Scientist: How does a nanobody grip a site where strands carrying aromatic and aliphatic side chains run into loops bearing polar amides? It has to cover the greasy parts without stranding polar groups.

Colleague: That is the problem posed by holo-[acyl-carrier protein] synthase from Bacillaceae. Every structure and binding effect we discuss is computed, not measured.

Scientist: The target sequence is: MIMGIGIDITELERWHDNKVSRKVFTHSELQWCKGEPDKYAIIWSIKEAVVKALGTGFRNNITWRDIEVINYQNNYLVKLSENVMNTFKINYNRDVFWVNVTKTNDMVLAQVIWERY

The starting nanobody is: QVQLQESGGGLVQAGGSLRLSCTASGRTDIIASMGWFRQAPGKEREFVATVNFVLDRTDYADSVKGRFTISRDNAKNTVYLQMNSLKPEDTAVYYCAASESPSRFTESNVDYWGQGTQVTVSS

The predicted pose of the binder on its target:
């Protein structure tokens, strides 16, 4: 069953300013990005799309760092904090977050589908 | 490409404990998750516990939460299932399982199976 869908688009130019917020990105995400604007844009857009797929915006105390993006074998995976998992009753054996990213010279598009089996 | 070897099964009295081990060999670099299923006589094989190596999360069937603990020894490519407060209904053949997928750990997503080890819990 599709529980939610989220889409986000961001312009790459926005990410050239070196204003990388530690409120948004986890340590592991910053290490993966290594200062590359395209990678910051990808991580940000995926987090935005995940929040939209959850459908209620932020419920009490959900922050950007509650959603961690992992690059694994050319795929993007969503690692959620215990707070988010408890709030939405998410279980990785039941719930899947499908992630697709399309990048142009100018923009990043992230698409997320939250499916529950 | 991957071989799984279980050990640690046996006979135990109700309330007792057992620790199962599963060691992976071969192409262990492609394994994204490992875990345990069990099959009682006349029943379908059911999920017990899993550790996801990519998402760094464990998960358990409701029937074993609080009693069973899955853990991993990264250096030995081994996962353990510590089974405490065993009940007669825990009697089953326990199968080690591994998946190349970091997604759901379900019977249909399992790529590699062990031979199984018998656990018998007496009253």
């Amino acid at each position: 069953m599709i529980m939610g869908i989220g889409i986000d688009i961001t312009e790459l130019e926005r990410w050239h300013d070196n204003k990388v917020s530690r409120k948004v990105f986890t340590h592991s995400e910053l290490q993966w990005c290594k200062g590359e604007p395209d990678k910051y844009a990808i991580i940000w857009s995926i987090k935005e799309a995940v929040v939209k797929a959850l459908g209620t915006g932020f419920r009490n105390n959900i922050t950007w760092r509650d959603i961690e993006v992992i690059n694994y074998q050319n795929n993007y995976l969503v690692k959620l904090s215990e707070n988010v998992m408890n709030t939405f009753k998410i279980n990785y054996n039941r719930d899947v977050f499908w992630v697709n990213v399309t990048k142009t010279n100018d923009m990043v598009l992230a698409q997320v589908i939250w499916e529950r089996y | 490409q991957v071989q799984l070897q279980e050990s640690g099964g046996g006979l135990v009295q109700a309330g007792g404990s057992l620790r199962l081990s599963c060691t992976a060999s071969g192409r262990t670099d492609i394994i994204a998750s490992m875990g345990w299923f069990r099959q009682a006589p006349g029943k379908e094989r059911e999920f017990v516990a899993t550790v996801n190596f990519v998402l760094d999360r464990t998960d358990y069937a409701d029937s074993v939460k609080g009693r069973f603990t899955i853990s991993r020894d990264n250096a030995k490519n081994t996962v353990y299932l510590q089974m405490n407060s065993l009940k007669p209904e825990d009697t089953a053949v326990y199968y080690c399982a591994a998946s190349e997928s970091p997604s759901r750990f379900t019977e249909s997503n399992v790529d590699y199976w062990g031979q199984g080890t018998q656990v018998t819990v007496s009253s």

Numbering runs sequentially along each chain, with no antibody scheme. What does the first step, Ala32Val in the binder's CDR1, do?

Colleague: It is predicted to bind worse. Ala32 only grazes the target's Tyr72, and with valine no reliable pose emerges. A branched side chain may fit poorly there.

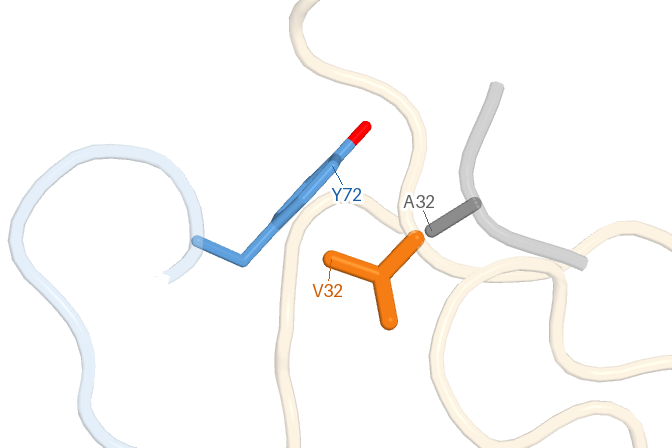
Ala32Val beside the target's Tyr72, with the old side chain gray, the new one orange and target residues blue. Dashes in these pictures mark polar contacts in a single prediction; the text counts only contacts that most of the models share.

Scientist: What about Phe105Asn, in CDR3?

Colleague: Predicted binding is much weaker. Phe105 hydrogen-bonds through its backbone to the target's Asn93. Asparagine has the same backbone, yet the pose becomes uncertain, so perhaps the ring helps hold the loop in shape.

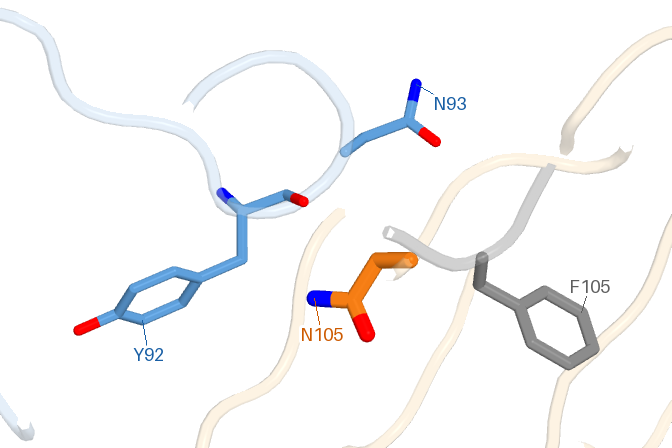
Phe105Asn near the target's Tyr92 and Asn93.

Scientist: And Leu55Asp+Phe105Ser?

Colleague: This is predicted to bind far worse, with no dependable pose. Leu55, in CDR2, rests against the target's Lys79 and Tyr92, where a carboxylate could be costly to bury. The ring at 105 goes too, so the blame can't be divided.

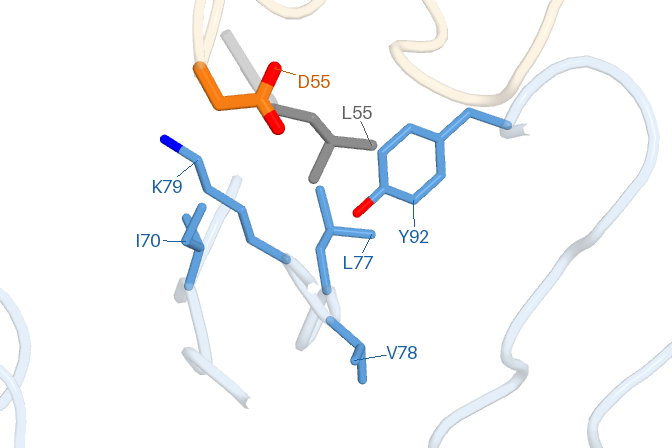
Leu55Asp, laid onto the earlier design's pose, with the target's Leu77, Lys79 and Tyr92.

Scientist: How does Phe105Tyr+Thr106Val in CDR3 fare?

Colleague: Predicted binding is weaker, and the placement is again uncertain. Tyrosine adds only a hydroxyl, and Thr106 has no persistent contact with the target, so the contacts don't explain the loss.

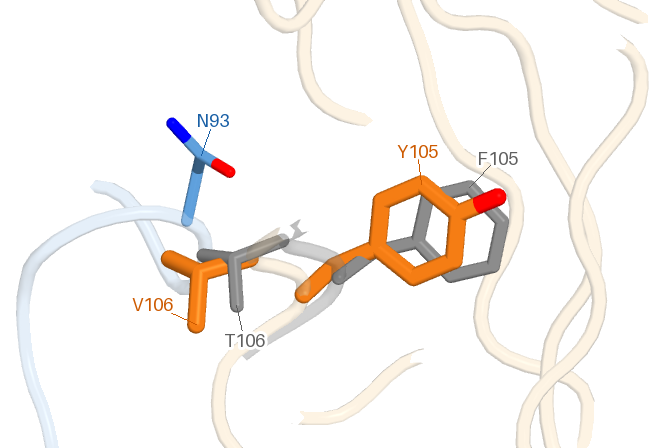
Phe105Tyr+Thr106Val with the target's Asn93.

Scientist: What happens with Arg57Ser+Pro102Leu?

Colleague: The pair is predicted to bind worse. In CDR2, Ser57 still touches the target's Tyr92 but loses arginine's hydrogen bond to the Leu80 backbone. In CDR3, Leu102 lies against the target's Tyr72 and Leu77, as proline does, and the binder's Asp59 gains packing with Asn91. The lost bond or a looser loop could be responsible.

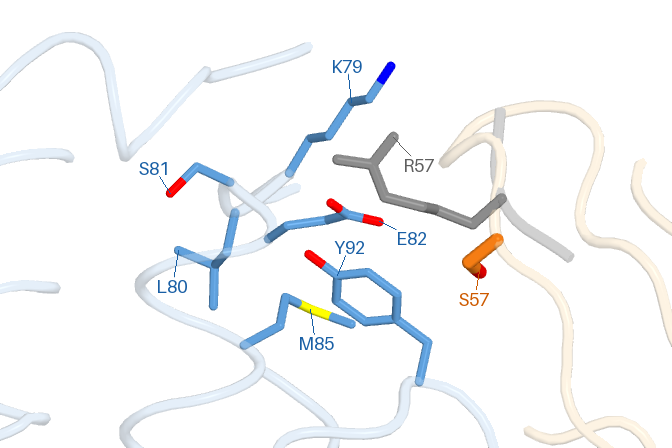
Arg57Ser with the target's Lys79, Leu80, Glu82 and Tyr92.

Scientist: And Phe105Trp?

Colleague: Predicted binding is far weaker. The backbone bond to the target's Asn93 can no longer be assessed, because the binder has no settled position. Aromaticity alone seems insufficient, and phenylalanine's size and shape may matter.

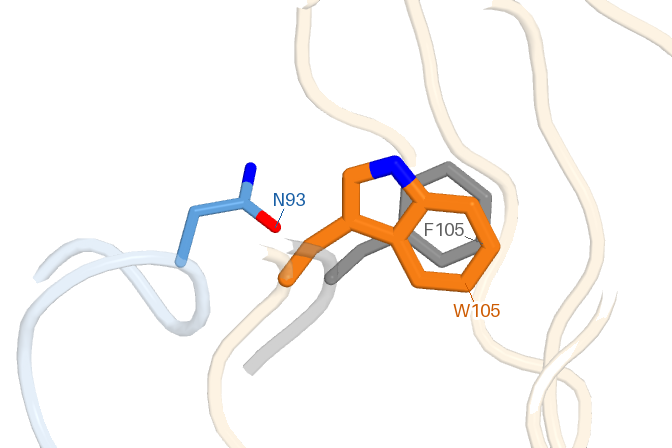
Phe105Trp beside the target's Asn93.

Scientist: What does Arg57Val do?

Colleague: Predicted binding is about the same. Valine keeps the contact with the target's Tyr92 and gives up the bond to Leu80, while the binder's Leu55 shifts from Lys79 to Leu77. Arginine's hydrogen bond therefore looks dispensable.

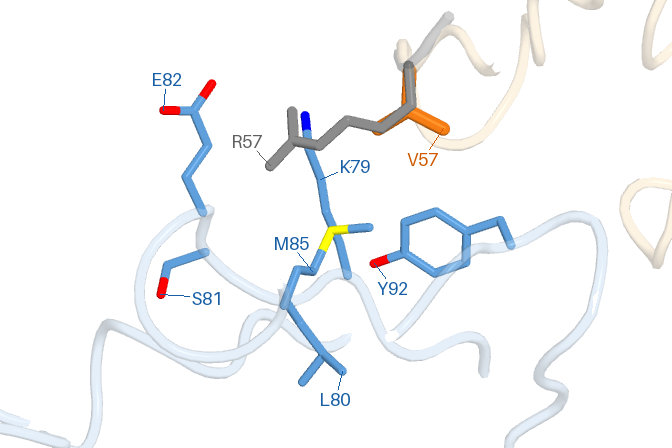
Arg57Val with the target's Lys79, Leu80 and Tyr92.

Scientist: How about Arg104Lys+Phe105Lys?

Colleague: It is predicted to bind much worse, without a trustworthy pose. Arg104, in CDR3, lies against the target's Asn93, Val96 and Tyr117. Lysine keeps the charge but lacks the flat guanidinium, though losing Phe105 could account for the result alone. The starting design is still the running best.

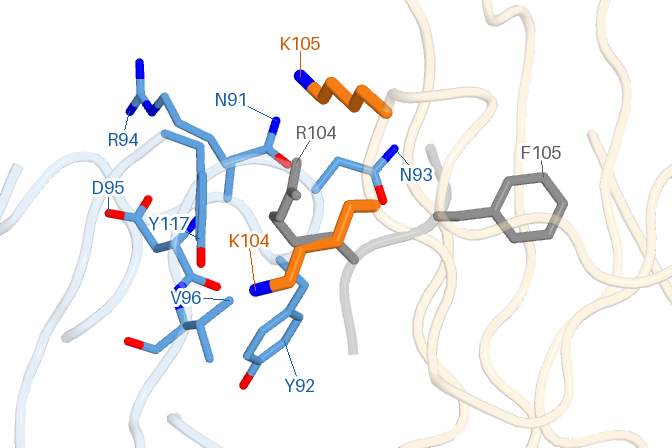
Arg104Lys+Phe105Lys, laid onto the earlier design's pose, with the target's Asn93, Val96 and Tyr117.

Scientist: What about Asp56Arg+Asp59Pro, both in CDR2?

Colleague: Predicted binding is stronger, and this becomes the running best. Arg56 only brushes the target's Lys79, as aspartate does. Pro59 trades a hydrogen bond to the target's Asn91 for packing against Tyr92 and Asn93. The binder's Leu55 also reaches Leu77, and its Arg57 forms a salt bridge with Glu82. The loop may be better seated, but neither substitution is isolated.

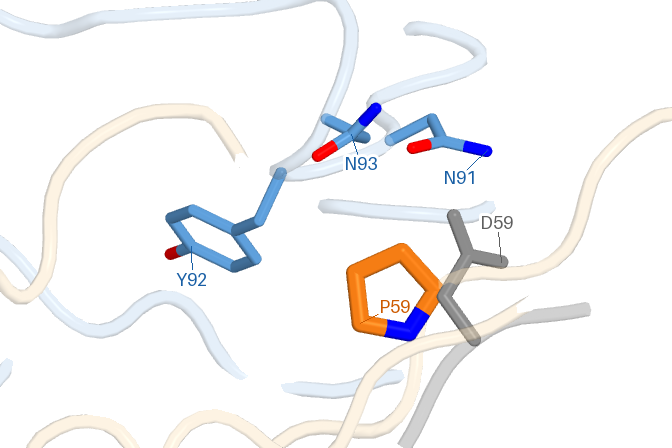
Asp59Pro with the target's Asn91, Tyr92 and Asn93.

Scientist: And Pro59Asp on that design?

Colleague: It is predicted to bind far worse. The proline that lies against the target's Tyr92 and Asn93 is gone, and no clear pose remains. With Arg56 present, its packing or rigidity seems important, so it stays.

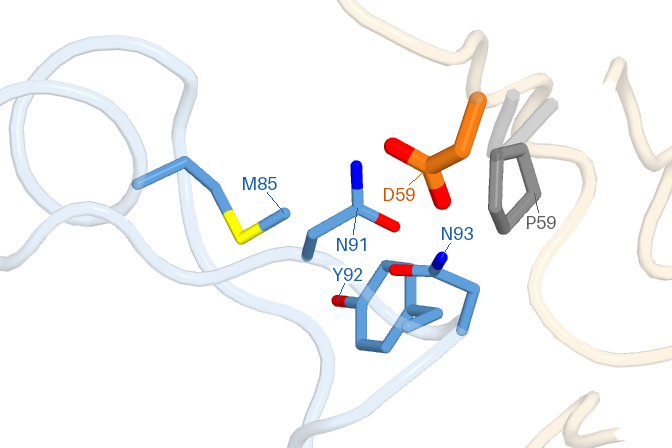
Pro59Asp near the target's Asn91, Tyr92 and Asn93.

Scientist: What comes of Arg56Asp+Ser103His?

Colleague: This is predicted to bind better, and both substitutions carry forward. Asp56 forms a salt bridge with the target's Lys79, which arginine barely meets. In CDR3, Ser103 has no lasting contact, whereas histidine lays its ring against the target's Trp98. The binder's Arg57 gains packing with Lys79, while its Leu55 loses a backbone bond to that lysine. Charge pairing and aromatic contact could both contribute.

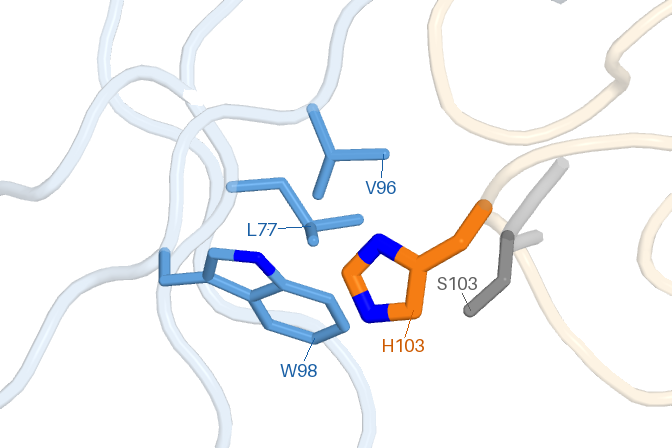
Ser103His with the target's Leu77, Val96 and Trp98.

Scientist: And Arg57Ser alone, on this running best?

Colleague: Predicted binding is stronger, so serine is kept. Arg57 touches the target's Lys79, Met85 and Tyr92, bonds to the Leu80 backbone and pairs with Glu82, but it also holds a positive charge close to Lys79. Serine retains only the Tyr92 contact. The binder's Asp56 now nestles against Lys79, its Pro59 leaves Tyr92, and its Arg104 swaps a bond to the Asn93 backbone for a backbone-to-backbone bond with Tyr92. Relieving repulsion may outweigh the lost contacts in this setting. It also casts suspicion on Pro102Leu in the earlier pair, although the background differs.

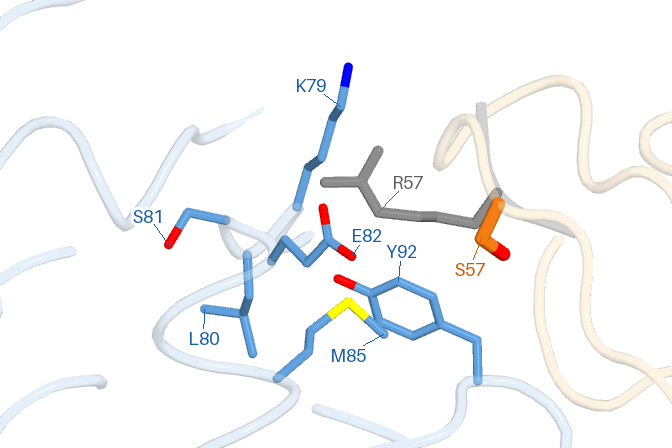
Arg57Ser with the target's Lys79, Leu80, Glu82, Met85 and Tyr92.

Scientist: How does Ala32Asp+Val54Leu do?

Colleague: It is predicted to bind worse. Asp32 gains a hydrogen bond and packing with the target's Tyr72, and Leu54, in CDR2, covers Tyr72 and Leu77 as valine does. But the binder's Leu55 loses Leu77, and its Arg104 loses the backbone bond to Tyr92. Extra bulk may nudge the binder out of place.

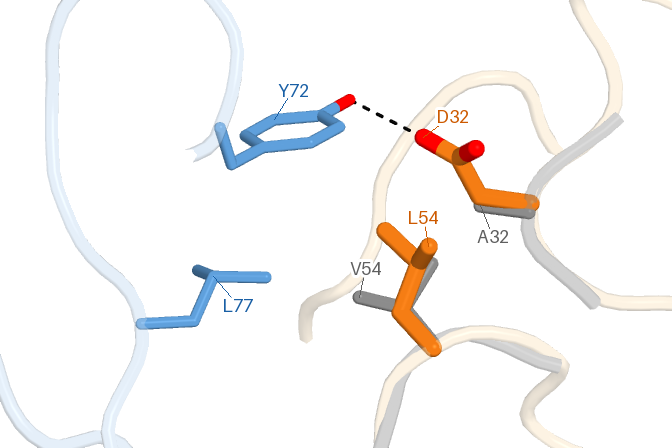
Ala32Asp+Val54Leu with the target's Tyr72 and Leu77.

Scientist: And Ala32Asn+Thr50Asp?

Colleague: Predicted binding is much weaker. Asn32 contacts and hydrogen-bonds to the target's Tyr72. Asp50, in CDR2, bonds to the target's Asn93, which threonine hardly reaches. However, the binder's Leu55 again loses Leu77. The new bonds may not repay the cost of stripping water from these polar groups.

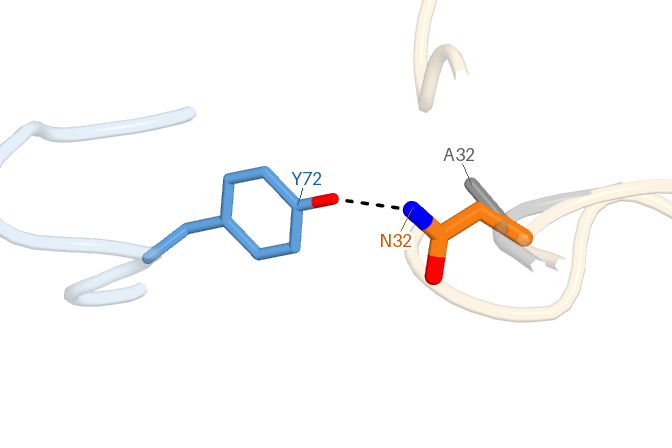
Ala32Asn beside the target's Tyr72.

Scientist: What about Leu55Lys+Asp56Gly?

Colleague: That is predicted to bind far worse, with no convincing pose. It removes both the leucine covering the target's Leu77, Lys79 and Tyr92 and the salt bridge to Lys79. It also puts a positive charge near that lysine, so several causes are plausible.

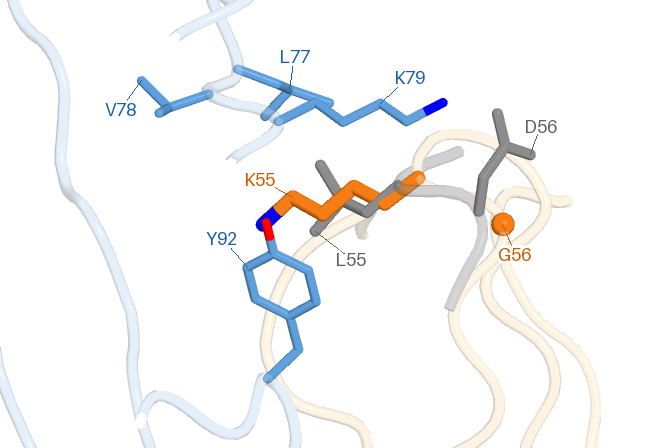
Leu55Lys+Asp56Gly with the target's Leu77, Lys79 and Tyr92.

Scientist: And Pro59Asp+Thr106Ile?

Colleague: Predicted binding is stronger, making this the running best. Pro59 by now touches only the target's Asn93, while aspartate hydrogen-bonds to both Asn91 and Asn93. Ile106, like threonine, makes no steady contact, so any effect is probably indirect. Pro59Asp is strongly unfavorable in the earlier design, which suggests that its value depends on Ile106 or on the changes at binder positions 56, 57 and 103.

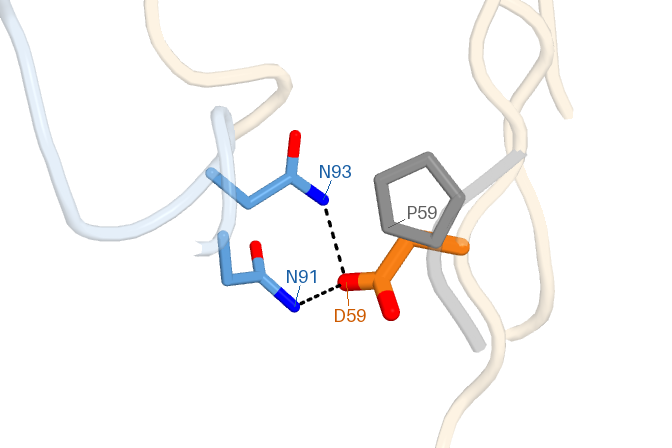
Pro59Asp with the target's Asn91 and Asn93.

Scientist: Which design is best overall?

Colleague: That one. It differs from the start by Arg57Ser+Ser103His+Thr106Ile and is predicted to bind far better, with a confidently modelled interface.

Its sequence is: QVQLQESGGGLVQAGGSLRLSCTASGRTDIIASMGWFRQAPGKEREFVATVNFVLDSTDYADSVKGRFTISRDNAKNTVYLQMNSLKPEDTAVYYCAASESPHRFIESNVDYWGQGTQVTVSS

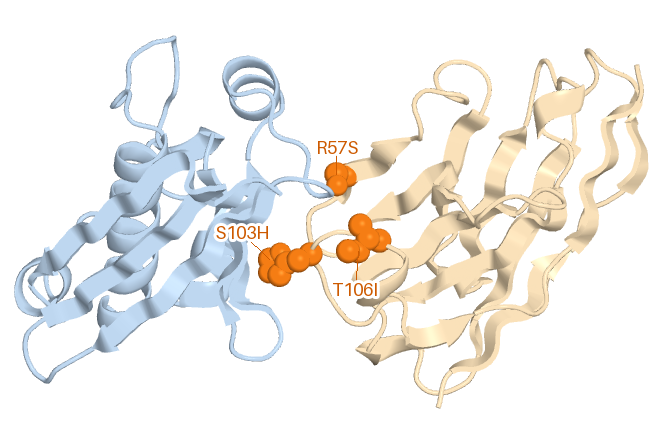
The whole final complex, with the target pale blue, the binder pale orange and side chains that differ from the start as orange spheres.

Scientist: So what does this target want from a binder?

Colleague: The predictions favor nonpolar cover for its strands: the binder's Val54 and Pro102 on Tyr72 and Leu77, Leu55 across Leu77, Lys79 and Tyr92, and the His103 ring on Val96 and Trp98. Around the target's Lys79, they favor an acid at binder position 56 and a small neutral residue at 57.

For the target's loops, they favor the binder's Arg104 against Asn93, Val96 and Tyr117, with backbone bonds from Arg104 to Tyr92 and from Phe105 to Asn93. The binder's Asp59 suits the Asn91 and Asn93 amides in the final setting, alongside Ile106.

They argue against replacing Phe105, even with another aromatic residue. Designs with a charge at binder position 55 or anything larger than alanine at 32 also have weaker predicted binding, though most of that evidence comes from paired substitutions. New hydrogen bonds are no assurance of a gain, especially when existing nonpolar packing is lost.